The target is the ADF-H domain of Drosophila melanogaster twinfilin.

Target sequence: EATVAAVQDLVRGKHDYLQFRIDLEEEQIHVSRAAKVELADLPKQVPEDHARYHLFLFRHTHEGDYFESYVFVYSMPGYSCSVRERMMYSSCKAPFLDELAALGVEVVKKLEIDSGSELTEAFLQDELH

Starting minibinder sequence: QSELEEIIEFLRERYRNMPKSFSFYKTAARRIAAGEISREEAAREVDRQLRGTDEPYNLDRIEDILRVVR

Structure prediction before any mutation:
Amino acid sequence: EATVAAVQDLVRGKHDYLQFRIDLEEEQIHVSRAAKVELADLPKQVPEDHARYHLFLFRHTHEGDYFESYVFVYSMPGYSCSVRERMMYSSCKAPFLDELAALGVEVVKKLEIDSGSELTEAFLQDELH
Amino acid sequence: QSELEEIIEFLRERYRNMPKSFSFYKTAARRIAAGEISREEAAREVDRQLRGTDEPYNLDRIEDILRVVR
């Protein structure tokens, strides 16, 4: 389906960023954005009024070595989201990560944020090493 | 308190065919909200309880669910 195809495109390098939303009525995960996104523009991808999952390829250097790491982010903007939305995203996260692993995406870091402003290069470097 | 009731109602519907899971999550959520147990301790307890049953479980999912309780 469209979610599988988008993840496969990510693995192939067609995109380096995916955003997912959950249809709360059908309990289905959909791709809401697939793009190449510069690191500096990553904060702008995070909605201020909805929960989302984000998956992106973070290219970084640590102690002289170059890495490409899949990073998964769950963003939930404070209490603007209903209990149903929060429970849905929280309860679907682990099974979704298992599904991503089955498609060849091994996430090295799982992060939770309130706001896109938290997704700085410094923050990502700090969380990864 | 009303947020806790909404969480329990979500769990009741989600786990209506898994009564042991619902019972363990409900008890854990109430204890977390009462300040009687940490989320981490509660998750390990629910994991232990479900391990003794034939209902499916996943510690990461248990942790994620209970993290919603404040």

All structures are computed rather than measured, so every effect on binding is a prediction.

The first trial makes the mutation D64A in helix 4 of the binder, where D64 forms a salt bridge with target K93 and lies near the like-charged target E112. It would seem that D64A leaves predicted affinity lower. The variant cannot be placed on the target with confidence, which suggests that the bridge is worth more than the repulsion costs. The starting design remains the parent sequence, the best so far and the basis for the next mutation.

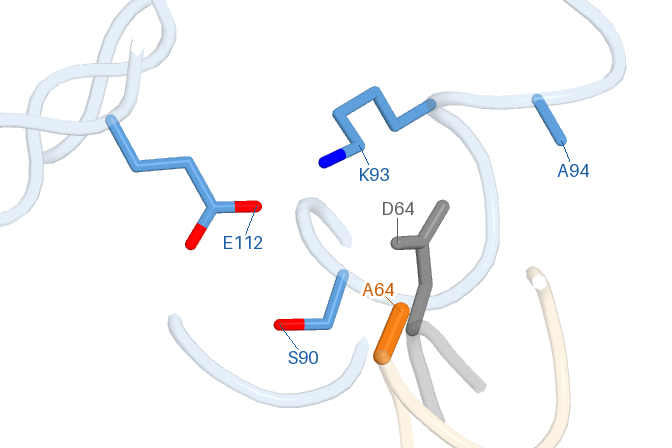
D64A is shown with the old side chain in gray, the new one in orange, and target S90, K93, A94 and E112 in blue. In every panel, a dashed line is a polar contact in that particular model; some don't hold up in repeat predictions, and the text doesn't count them.

R61Y, also in helix 4, replaces an arginine that hydrogen-bonds to the backbone of target S91 and rests against target P95. Its predicted effect is to leave binding about as it is, and R61 stays. The tyrosine lies against both residues without the hydrogen bond, so added packing may offset the lost polar contact.

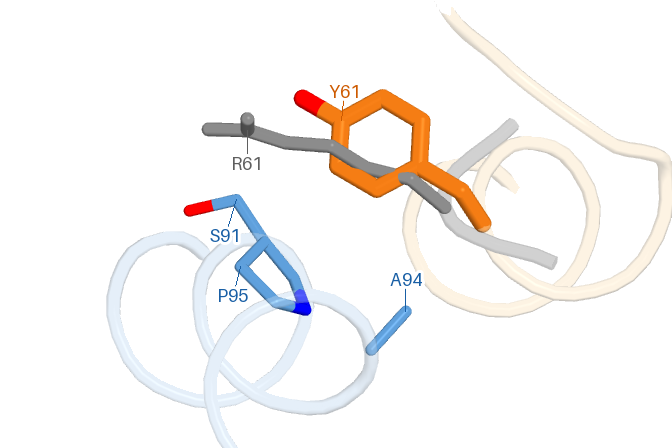
R61Y is shown with target S91, A94 and P95.

R70F changes the binder's terminal loop residue, which only grazes target Y79. The predicted outcome for binding is a steep decline, and the mutation is dropped. No reliable binding arrangement emerges, and the slight original contact does not explain so large a loss.

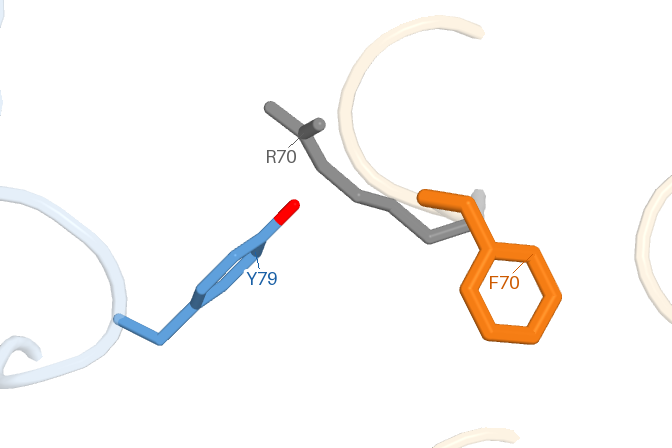
R70F is shown with target Y79.

D64R reverses the charge of the binder residue paired with target K93. Against the parent sequence, predicted binding is far worse, so D64 stays. The variant's placement is uncertain. Although arginine might suit target E112, it probably turns attraction to K93 into repulsion while adding bulk.

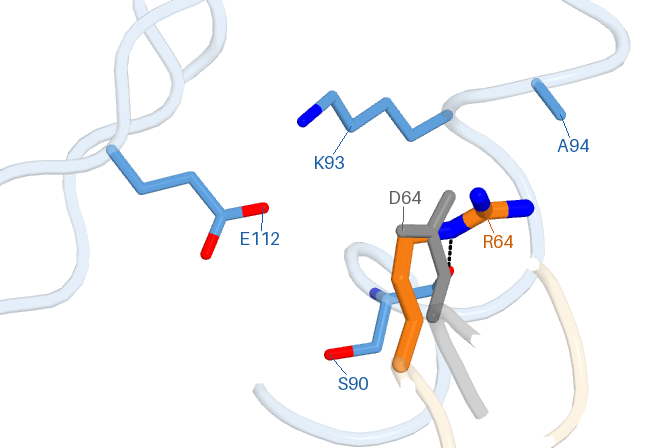
D64R is shown with target S90, K93, A94 and E112.

F10S, in helix 1, replaces a ring that lies against target R84, M87 and M88. Where this mutation is made, predicted affinity falls sharply, and F10 is retained. The modelled complex is no longer well defined, probably because a small polar serine cannot cover the two methionines as phenylalanine does.

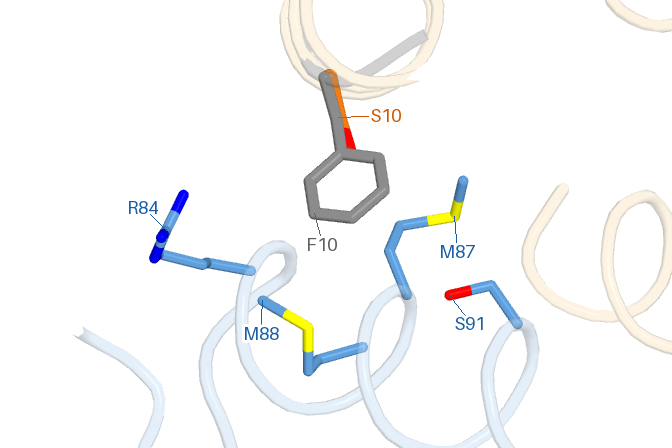
The F10S variant is laid onto the parent's pose, with target R84, M87, M88 and S91.

R67K alters a helix 4 residue that forms a salt bridge with target E112 and sits near the positive target K93. The mutation appears to leave predicted affinity higher, and it enters the parent sequence. Lysine keeps the bridge without the close approach to K93, so reduced repulsion is a plausible reason.

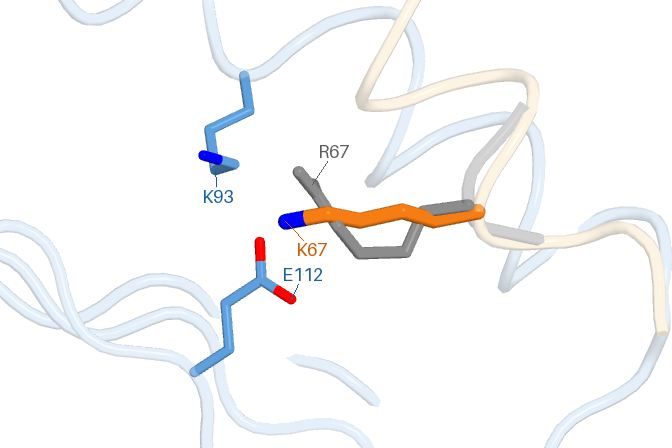
R67K is shown with target K93 and E112.

L11N puts an amide in helix 1 where leucine contacts target M87. What it does to modelled binding is weaken it greatly, and L11 stays. The variant has no dependable position on the target. Asparagine is probably a poor neighbor for methionine, and it may also destabilize the helix.

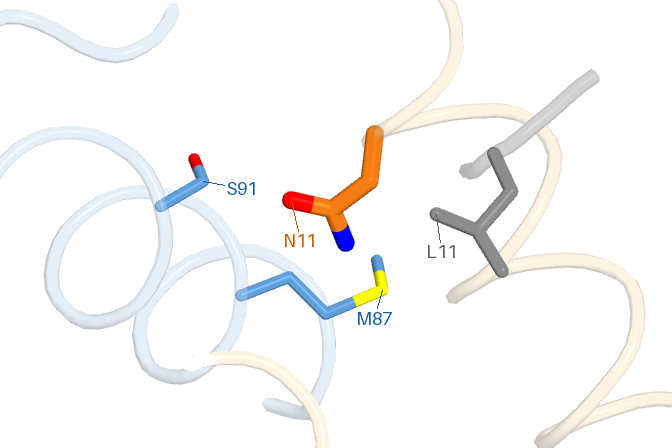
L11N is shown with target M87 and S91.

K26E reverses a charge in helix 2, at a position with no persistent target contact. The computed outcome for binding is an improvement, and K26E joins R67K in the parent sequence. Glutamate makes no lasting contact either, so the interface does not explain the gain. An effect on the binder's overall charge or fold is possible.

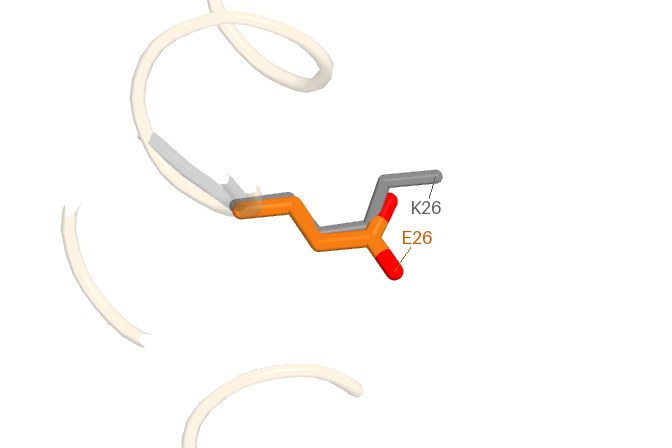
K26E is shown with no target residue close enough to be drawn.

D64L exchanges the aspartate that bridges to target K93 for a hydrophobic side chain of similar shape. Relative to the parent sequence, predicted binding is far worse, and the mutation is discarded. Leucine packs against target Y74, S90 and K93, and binder R14 gains packing against target S91. However, the salt bridge is gone, and binder R61 loses its contacts with target S91 and P95. Together with D64A and D64R, this suggests that the negative charge matters here and that packing cannot replace it.

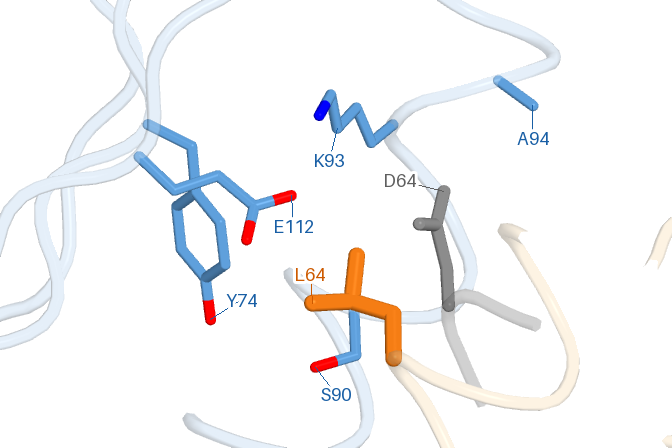
D64L is shown with target Y74, S90, K93, A94 and E112.

K67R restores arginine in place of the lysine paired with target E112, now with E26 in the binder. With this reversal, predicted affinity slips, and K67 is kept. The arginine hardly engages E112 this time, so lysine's advantage may include a more dependable salt bridge.

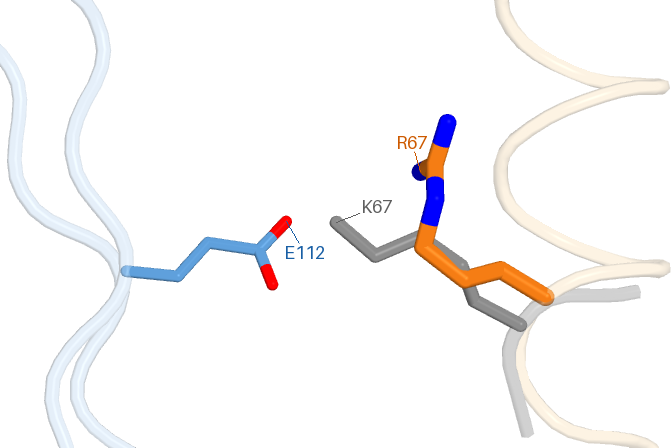
K67R is shown with target E112.

I7M replaces a helix 1 isoleucine that rests against target M87. It would seem to leave computed affinity lower, and the parent sequence is unchanged. Methionine reaches target V83 as well as M87, but its flexible chain may fit less snugly than the branched isoleucine.

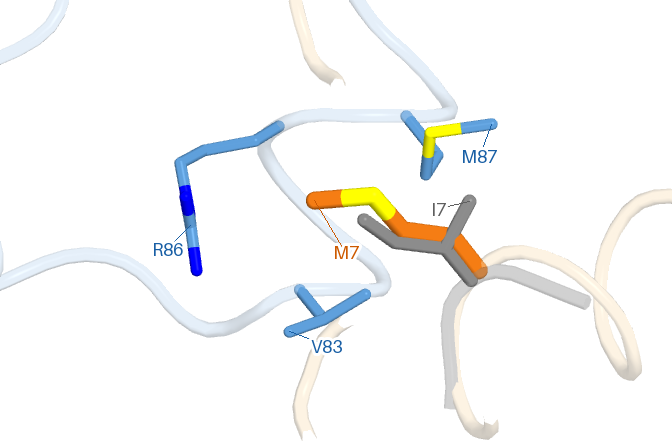
I7M is shown with target V83, R86 and M87.

I65V shortens a helix 4 side chain that contacts target S91. Its predicted effect is to weaken binding, so I65 stays. Valine still touches S91, and the contacts alone do not explain the loss. The missing carbon may loosen packing at the interface or within the binder.

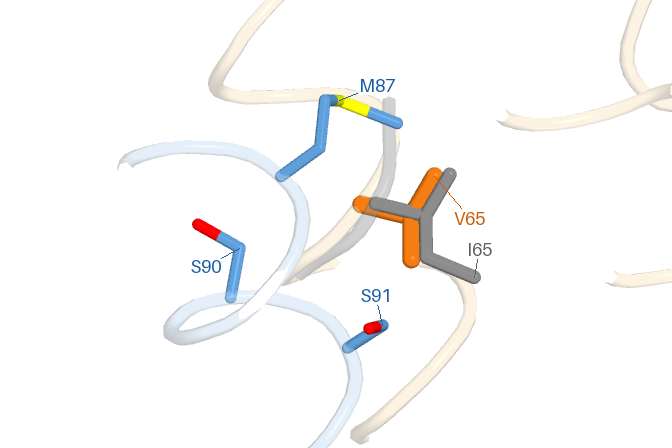
I65V is shown with target M87, S90 and S91.

D60Y introduces an aromatic ring in helix 4, where aspartate just brushes target A94. The modelled outcome for binding is a large decline, and D60 is retained. Tyrosine touches A94 just as lightly, which leaves the result unexplained by direct contacts. The aspartate's charge may matter at longer range.

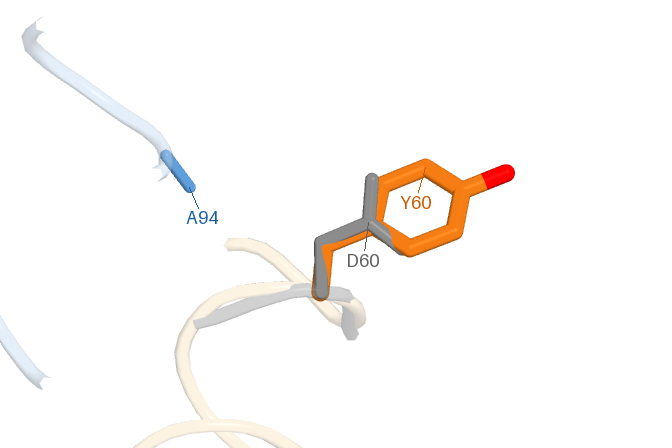
D60Y is shown with target A94.

E6M removes the charge from a helix 1 residue lying against target V83. Compared with the parent sequence, predicted binding is about equivalent, and the mutation is not adopted. Methionine keeps the same contact, suggesting that the carbon portion of glutamate already does the packing.

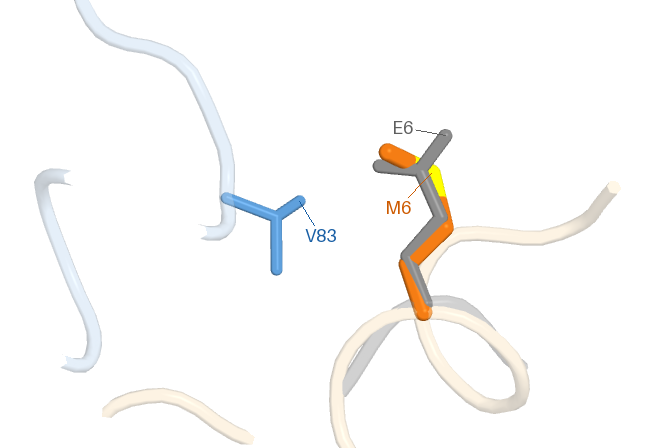
E6M is shown with target V83.

E6L places a branched hydrophobic residue at the same glutamate's contact with target V83. Where it is made, predicted affinity is essentially preserved, and E6 again stays. Leucine also rests against V83, so this position seems tolerant but gains nothing from extra hydrophobicity.

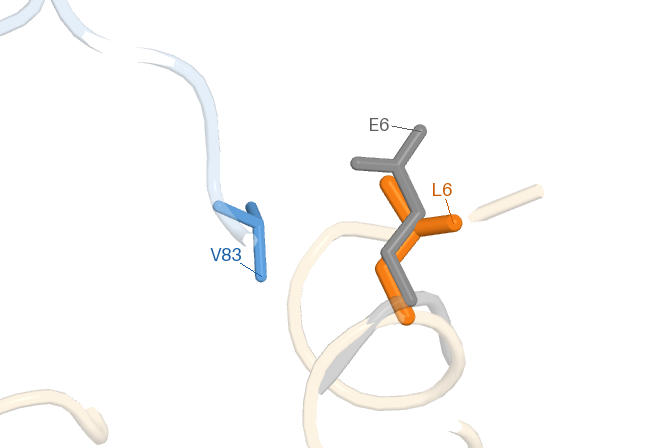
E6L is shown with target V83.

R61Q substitutes a neutral amide for the arginine that contacts target P95 and the backbone of target S91. It appears to leave predicted affinity higher, and it is carried into the parent sequence. Glutamine keeps the backbone hydrogen bond and packs against both S91 and P95. Nearby, binder N58 gains a hydrogen bond to target D98, and binder D60 a salt bridge with target K110. The shorter side chain may let this region settle closer while preserving the bond that tyrosine lacks.

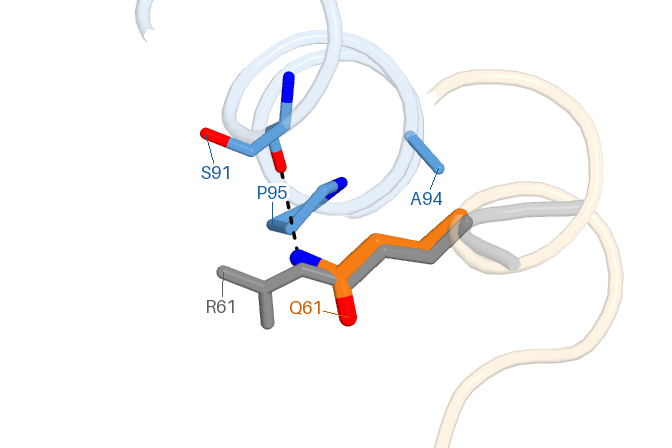
R61Q is shown with target S91, A94 and P95.

K20N removes a positive charge from a helix 2 position that has no consistent contact with the target. What it does to predicted binding is leave it much as it is, and K20 stays. Asparagine likewise makes no regular contact, which probably accounts for the lack of effect.

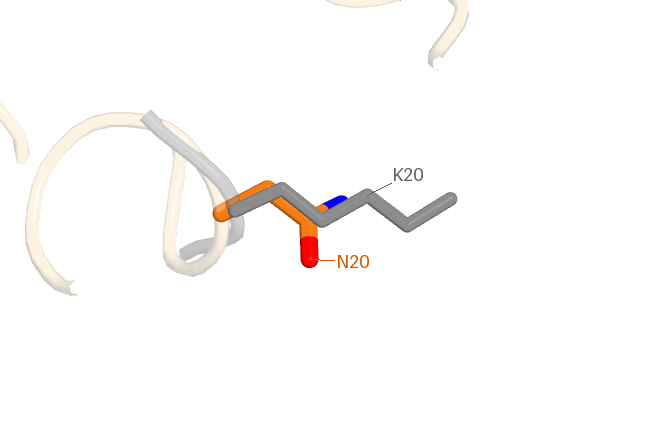
K20N is shown with no target residue close enough to be drawn.

The best design overall carries K26E+R61Q+K67 in place of the starting K26, R61 and R67. Its interface is modelled with confidence, and it is predicted to bind far better than the starting design.

Final sequence: QSELEEIIEFLRERYRNMPKSFSFYETAARRIAAGEISREEAAREVDRQLRGTDEPYNLDQIEDILKVVR

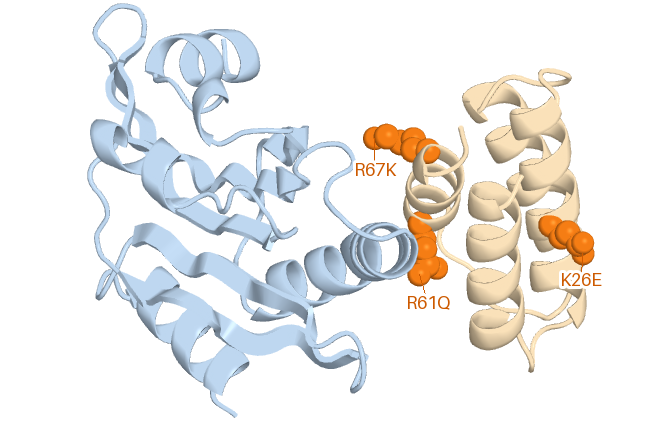
The final complex is shown with the target in pale blue, the binder in pale orange and the side chains changed by K26E+R61Q+R67K as orange spheres.

Against this target, the predictions favor hydrophobic coverage of the helical patch around V83, M87 and M88. The binder supplies it through the aromatic F10 and the branched I7 and L11, joined by V68, which is not varied here. Isoleucine is also preferred to valine at binder position 65, against target S91. Binder position 6 accepts glutamate, methionine or leucine.

Beside that patch, the predictions favor well-matched polar partners on helix 4: aspartate at 64 for target K93, lysine at 67 for target E112, and glutamine at 61 for target S91 and P95. Binder N58 and D60 extend this network to target D98 and K110, and binder R70 hydrogen-bonds to target Y79 in the final model. Away from the interface, glutamate is favored over lysine at binder position 26. The changes to avoid, by these predictions, are small polar residues at binder positions 10 and 11, loss of the acid at 64, and aromatic replacements at 60 and 70, even where the original contact looks slight.